User: The target is a DUF35 domain-containing protein from Ramlibacter henchirensis: MQQPTPPKASVARVDAGAPQRPAYACSHCQACGFNNFPPADVCPKCWSEKAELQDLSSQGVLYSYTTIGSADALQYVGYVDLPENVRVFGLLNTKQAPVCGVPVTLSAVRAPGSGPCFVFDLTARQGA

The starting nanobody, numbered sequentially, is: EVQLVESGGGLVQAGGSLRLSCVASGISFNSFFMAWYRQPPGNERDWVATIKLDKTYYADSVKGRFTVSRDNAKNTLYLQMNSLEPEDTATYYCWDFLRDIWGQGTLVTVSS

This is the structural model for those sequences.
Amino acid sequence: MQQPTPPKASVARVDAGAPQRPAYACSHCQACGFNNFPPADVCPKCWSEKAELQDLSSQGVLYSYTTIGSADALQYVGYVDLPENVRVFGLLNTKQAPVCGVPVTLSAVRAPGSGPCFVFDLTARQGA
Amino acid sequence: EVQLVESGGGLVQAGGSLRLSCVASGISFNSFFMAWYRQPPGNERDWVATIKLDKTYYADSVKGRFTVSRDNAKNTLYLQMNSLEPEDTATYYCWDFLRDIWGQGTLVTVSS
Repeated sequence: MQQPTPPKASVARVDAGAPQRPAYACSHCQACGFNNFPPADVCPKCWSEKAELQDLSSQGVLYSYTTIGSADALQYVGYVDLPENVRVFGLLNTKQAPVCGVPVTLSAVRAPGSGPCFVFDLTARQGA
Repeated sequence: EVQLVESGGGLVQAGGSLRLSCVASGISFNSFFMAWYRQPPGNERDWVATIKLDKTYYADSVKGRFTVSRDNAKNTLYLQMNSLEPEDTATYYCWDFLRDIWGQGTLVTVSS
């Protein structure tokens, strides 16, 4: 059985009344190349209206994290830097404190709810 | 088509040094996010180092001994490995975050 994969084009099947999962995408400015997350219709750098949606890489680098929850149910959340030069907030699916700089992989995109919509797994062991 | 080719591996005695290279082939390769991994014989692939723009990060087991660097003009990623230990024996891979591609690896064997 496949684990949740990086964003699929047909993941969202919209039921009436159900929250929709957010797109894992940035806006890419066709005039200056600036990428903005979350996507914007007007480029915040050059004001061009020629921005298009661009899917984001599933792979990124952990920039920072913090913990939420109680001592016996800690969850890690943090910011992930992506090669498209955007930063995404998400849940870090790990039981131990991650190391900043470690590669992470998008494993799920969840509907809005009690936590972050984007979930990242560690790409490989951290060596400890 | 973009490919990564690692080189510089070989047999070295403990305490020695090696410099690994990862050359990207293919035009228009401009990746600012790259990593080194290693796979010891019979084991899972471990993270070694990340270079993100001008920032570098290292696994605890190699910090202070290994240095990752990049020459963008040559599309080459380097891993300088000093004070090598037998536990560093592995096949070393470079990895490009943007394209999610791996090289074929280069074997490093550290003898006691």

Advisor: All structures and binding effects here are model predictions, so experiments might show something different.

User: Binder F97, in CDR3, rests on target Q59, G60, V61 and P103. Does the F97Y variant retain less affinity than the parent sequence?

Advisor: Yes, it is predicted to retain far less. No reliable pose emerges, perhaps because this largely nonpolar patch cannot accommodate the added hydroxyl. F97 stays.

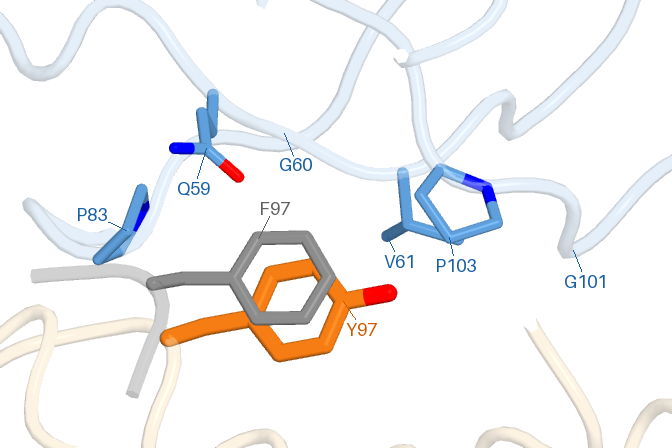
F97Y near target Q59, G60, V61 and P103, with the old side chain gray, the new one orange and target residues blue. Dashes in these pictures mark polar contacts in a single prediction; some don't hold up in repeat predictions, and the text doesn't count them.

User: Binder L98, also in CDR3, touches target P83. What is your best estimate of how L98Y affects binding?

Advisor: It weakens binding greatly, by this estimate. The binder's placement becomes uncertain, and tyrosine may be too bulky here. L98 stays.

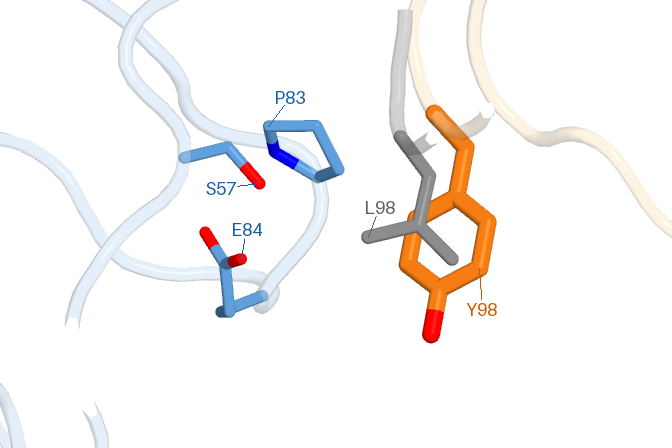
L98Y beside target S57, P83 and E84.

User: Binder Y57, in CDR2, lies against target C100 and G101. Following Y57T, how does binding compare with the parent sequence?

Advisor: It is predicted to be far worse, with no dependable pose. Glycine leaves the backbone exposed to a flat ring, which short threonine probably cannot replace. Y57 stays.

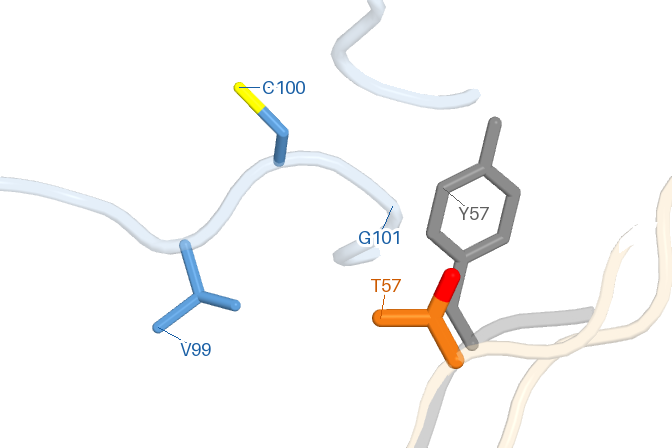
Y57T near target V99, C100 and G101.

User: Binder F33, in CDR1, contacts target V61, D81, L82 and P83. Would F33D+Y57A, which also replaces the ring over target C100 and G101, be a gain or a loss?

Advisor: A large predicted loss, so neither is kept. The complex is unresolved. Lost packing and a negative charge near target D81 could both contribute.

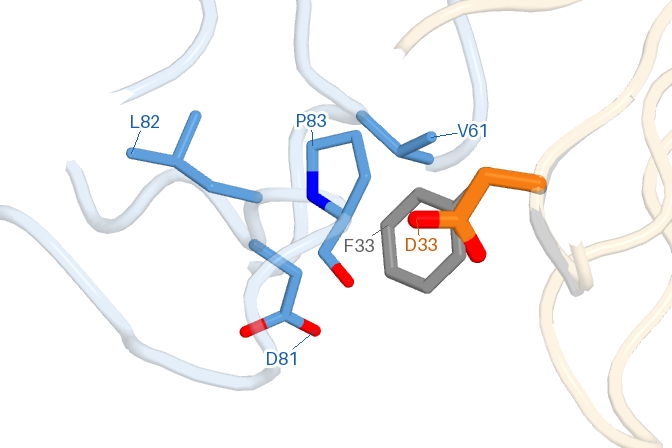
F33D, laid onto the parent pose, with target V61, D81, L82 and P83.

User: Binder Y57 covers target C100 and G101, and binder L98 meets target P83. Is Y57S+L98T expected to enhance or reduce affinity?

Advisor: It is expected to reduce it sharply, and both are dropped. No convincing pose appears. Small polar side chains probably pack less well, though their separate effects are unknown.

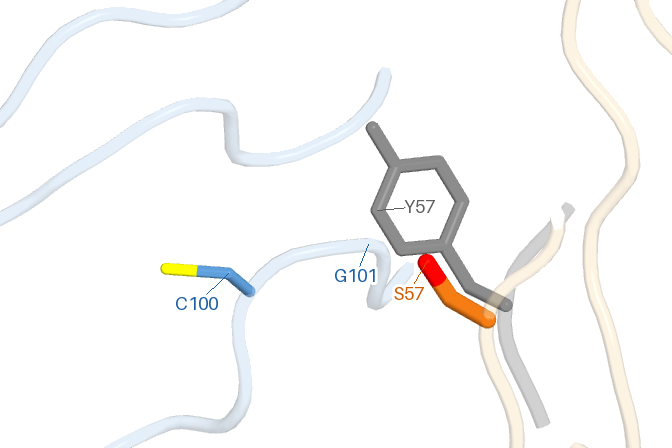
Y57S beside target C100 and G101.

User: Back at binder F97, on target Q59 through V61 and P103, does F97W retain less affinity?

Advisor: Yes, far less in the prediction, so phenylalanine remains. The pose is unreliable. Together with tyrosine, this suggests little room for a larger ring.

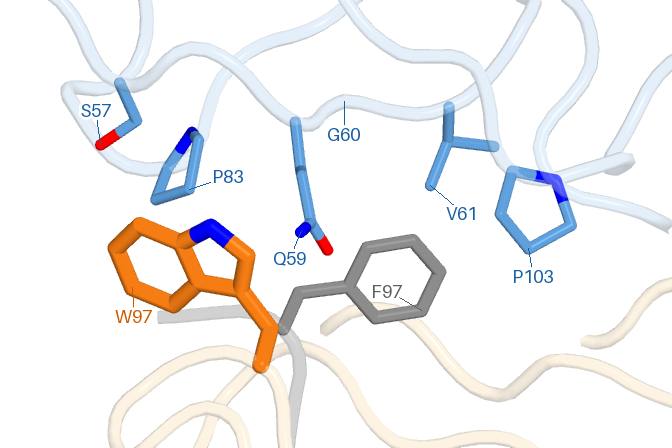
F97W among target S57, Q59, G60, V61, P83 and P103.

User: Would you estimate that L98P, at the contact with target P83, strengthens, weakens or preserves binding?

Advisor: It roughly preserves it, by this estimate, and the parent sequence stands. Proline still touches target P83, while binder E44 and W95 pick up target R125 and T123, respectively. A compact nonpolar residue seems sufficient.

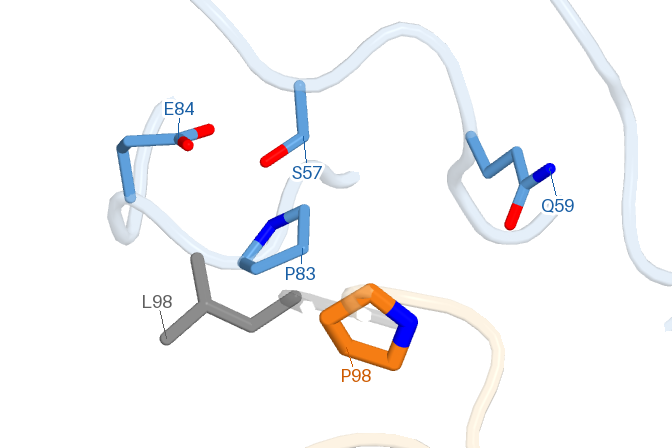
L98P near target S57, Q59, P83 and E84.

User: Binder F33 sits against target V61 and D81 through P83. How does the binder compare after F33E?

Advisor: It is predicted to bind far worse, so the mutation is discarded. There is no trustworthy pose. Glutamate likely suits neither the hydrophobic surface nor the acidic target D81.

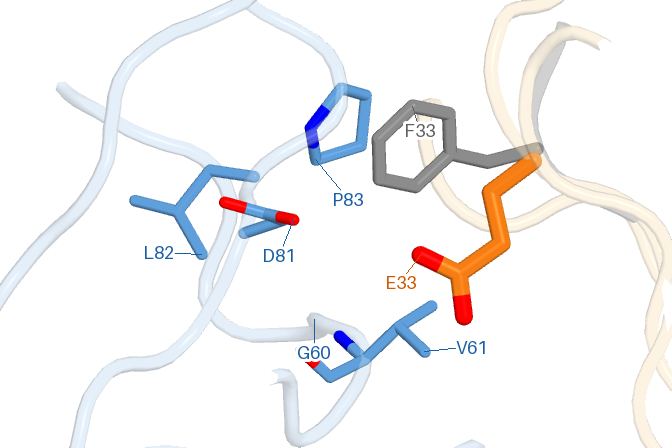
F33E, laid onto the parent pose, with target V61, D81, L82 and P83.

User: Would F33E+Y57F, changing the rings on target V61 and D81 through P83 and on C100 and G101, be a gain or a loss?

Advisor: A large predicted loss, and neither carries forward. The placement is again uncertain. F33E does this alone, so little can be learned about Y57F.

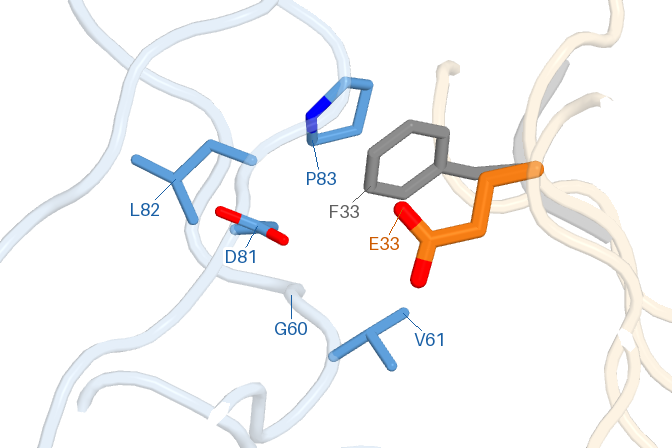
F33E from the paired mutations, overlaid on the parent pose near target V61, D81 and P83.

User: Binder F97 covers target Q59 through V61 and P103, while binder D100, in CDR3, only grazes target Q59. Is F97Y+D100N expected to enhance or reduce affinity?

Advisor: It is expected to reduce it greatly, so both are dropped. No clear pose results. F97Y could account for that, leaving the effect of D100N unknown.

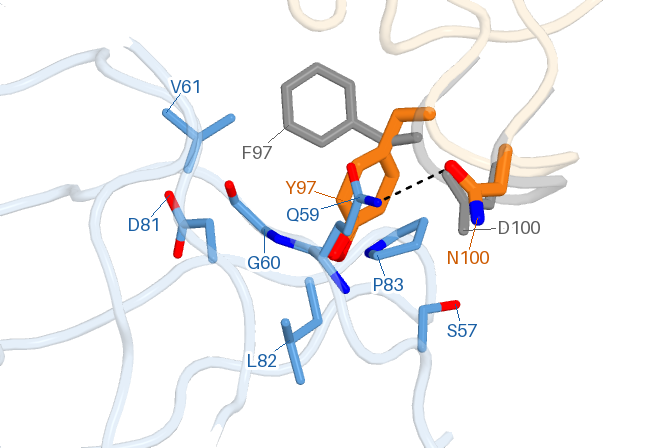
F97Y+D100N near target Q59, G60, V61 and P83.

User: Binder A59, in CDR2, brushes target Q126, and binder F33 meets target V61 and D81 through P83. Does F33R+A59H retain less affinity?

Advisor: Yes, far less is predicted, and the parent sequence stands. The binder has no settled position. Arginine may be too long and charged for this patch, but A59H could also contribute.

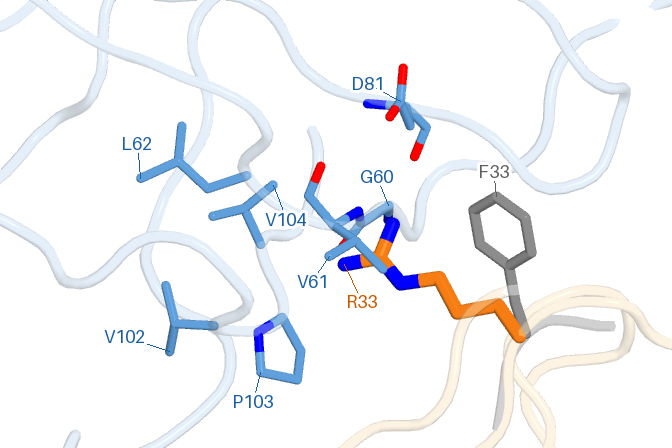
F33R, laid onto the parent pose, near target V61, D81 and P103.

User: Binder K52, in CDR2, touches target V61 and forms a salt bridge with target D81, close to the positive target R87. What is your estimate for K52N?

Advisor: It strengthens binding, by this estimate, and joins the parent sequence. Asparagine only skims target D81, while binder Y57 gains target V61 and binder W95 gains target T123. Relieving repulsion from R87 may outweigh losing the salt bridge.

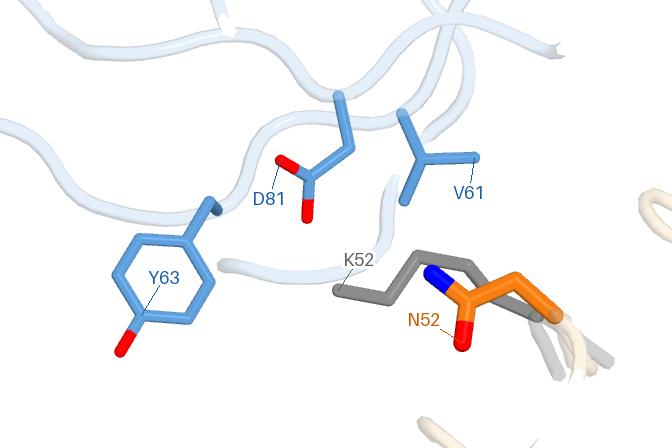
K52N beside target V61, Y63 and D81.

User: Binder N52 now makes faint contact with target D81. Following N52Q, how does binding compare?

Advisor: It is predicted to be worse, so N52 stays. Glutamine hydrogen-bonds to target D81, but binder D46 loses its salt bridge with target R125, and binder K55 approaches the like-charged target R87. The longer side chain may shift the binder unfavorably.

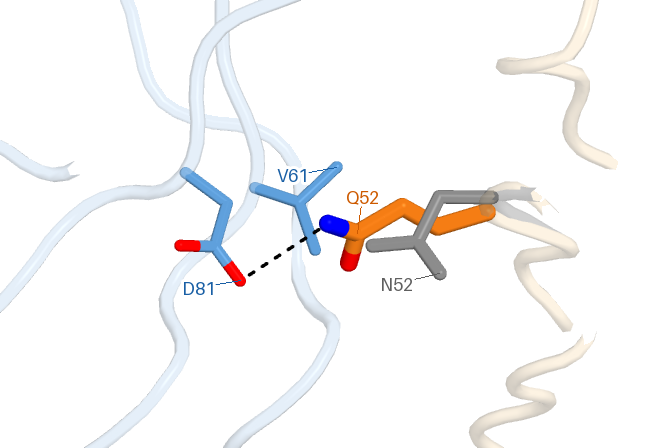
N52Q beside target V61 and D81.

User: Would F33L, replacing the ring against target V61, D81, L82 and P83, be a gain or a loss?

Advisor: A predicted gain, and it is carried forward. Leucine keeps target V61, L82 and P83 but leaves D81, which now hydrogen-bonds to binder N52. Binder F97 gains target P83, although binder Y57 loses target V61 and binder W95 loses target P103. A smaller hydrophobic residue may let its neighbors settle better.

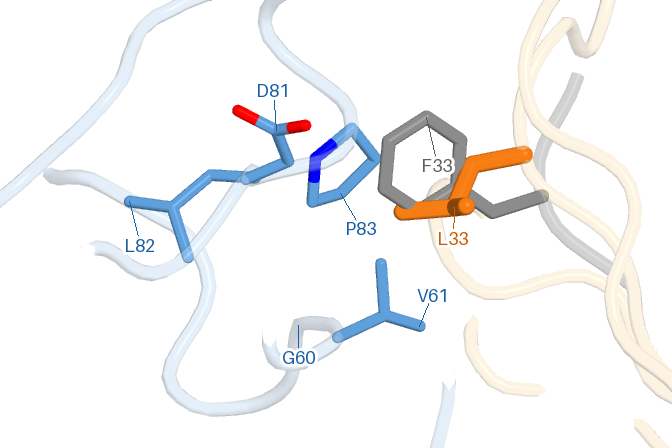
F33L with target G60, V61, D81, L82 and P83.

User: Binder F97 now spans target Q59, G60, V61, P83 and P103. Is F97Q expected to enhance or reduce affinity?

Advisor: It is expected to reduce it sharply, so F97 stays. No credible pose remains. A flexible amide probably cannot reproduce the phenyl ring's close nonpolar fit.

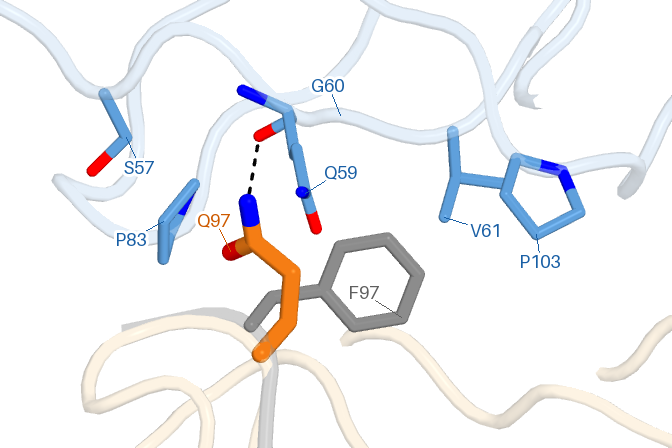
F97Q among target Q59, G60, V61, P83 and P103.

User: Binder A59 grazes target Q126, and binder W95, in CDR3, leans on target Q59. Does A59S+W95H retain less affinity?

Advisor: No, it is predicted to hold more, and both join the parent sequence. The serine makes no lasting target contact, and the histidine only brushes target Q59.

In the binder's framework, R45 gains a backbone hydrogen bond with target Q126. Binder W47 switches its backbone bond from target R125 to A124 and packs there, while binder Y37 loses that contact. The target's tail may sit better this way, but neither mutation can be credited alone.

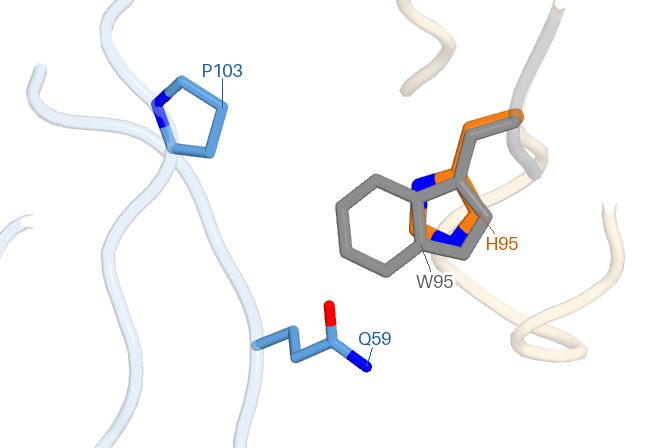
W95H beside target Q59 and P103.

User: Binder L33 touches target V61, L82 and P83, and binder Y57 covers target C100 and G101. What is your estimate for L33R+Y57R?

Advisor: It weakens binding greatly, by this estimate, so neither is kept. The pose is undetermined. Both mutations put charge on largely nonpolar contacts, and either could be responsible.

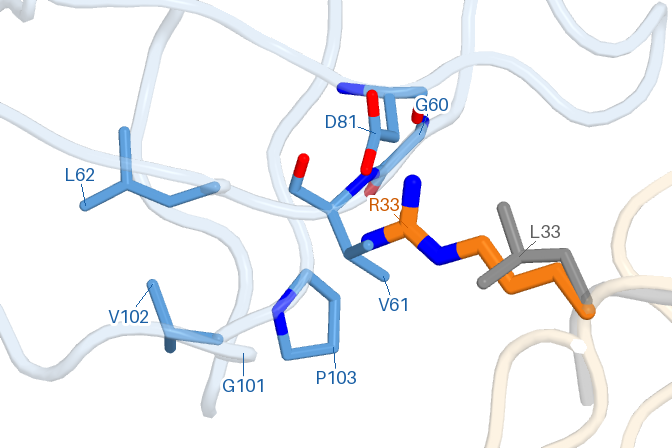
L33R, laid onto the parent pose, near target V61, D81 and P103.

User: Which design is best overall, and what does this target want?

Advisor: The best carries F33L+K52N+A59S+W95H, has a confidently modelled interface and is predicted to bind far better than the start: EVQLVESGGGLVQAGGSLRLSCVASGISFNSFLMAWYRQPPGNERDWVATINLDKTYYSDSVKGRFTVSRDNAKNTLYLQMNSLEPEDTATYYCHDFLRDIWGQGTLVTVSS

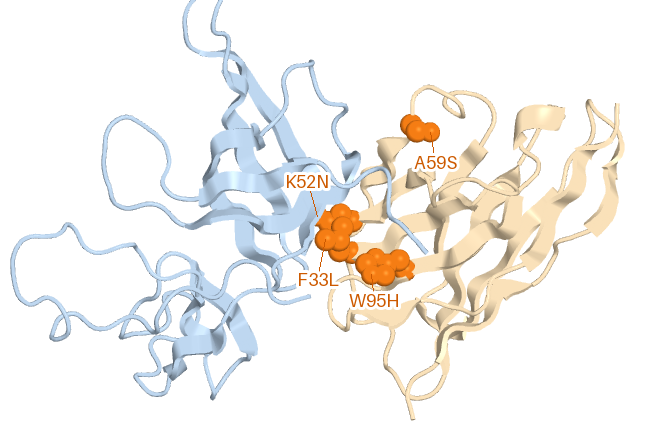
The final complex, with the target pale blue, the binder pale orange and the changed side chains as orange spheres.

The predictions favor closely fitted nonpolar side chains around target V61, P83 and P103: leucine at binder 33, phenylalanine at 97, and leucine or proline at 98. They also favor tyrosine at binder 57 over target C100 and G101, and a short, neutral asparagine at binder 52 beside target D81.

Binder W47 and T50 add packing and hydrogen bonds along target V99 through P103 and at A124, while binder Y37, R45, D46 and W102 hold the tail at target R125 and Q126. None of these is varied. Serine at binder 59 and histidine at 95 are supported only as a pair.

The predictions argue against charge at binder 33, a short side chain at 57, larger or more polar residues at 97, a bulky ring at 98, and lengthening 52 just to reach target D81.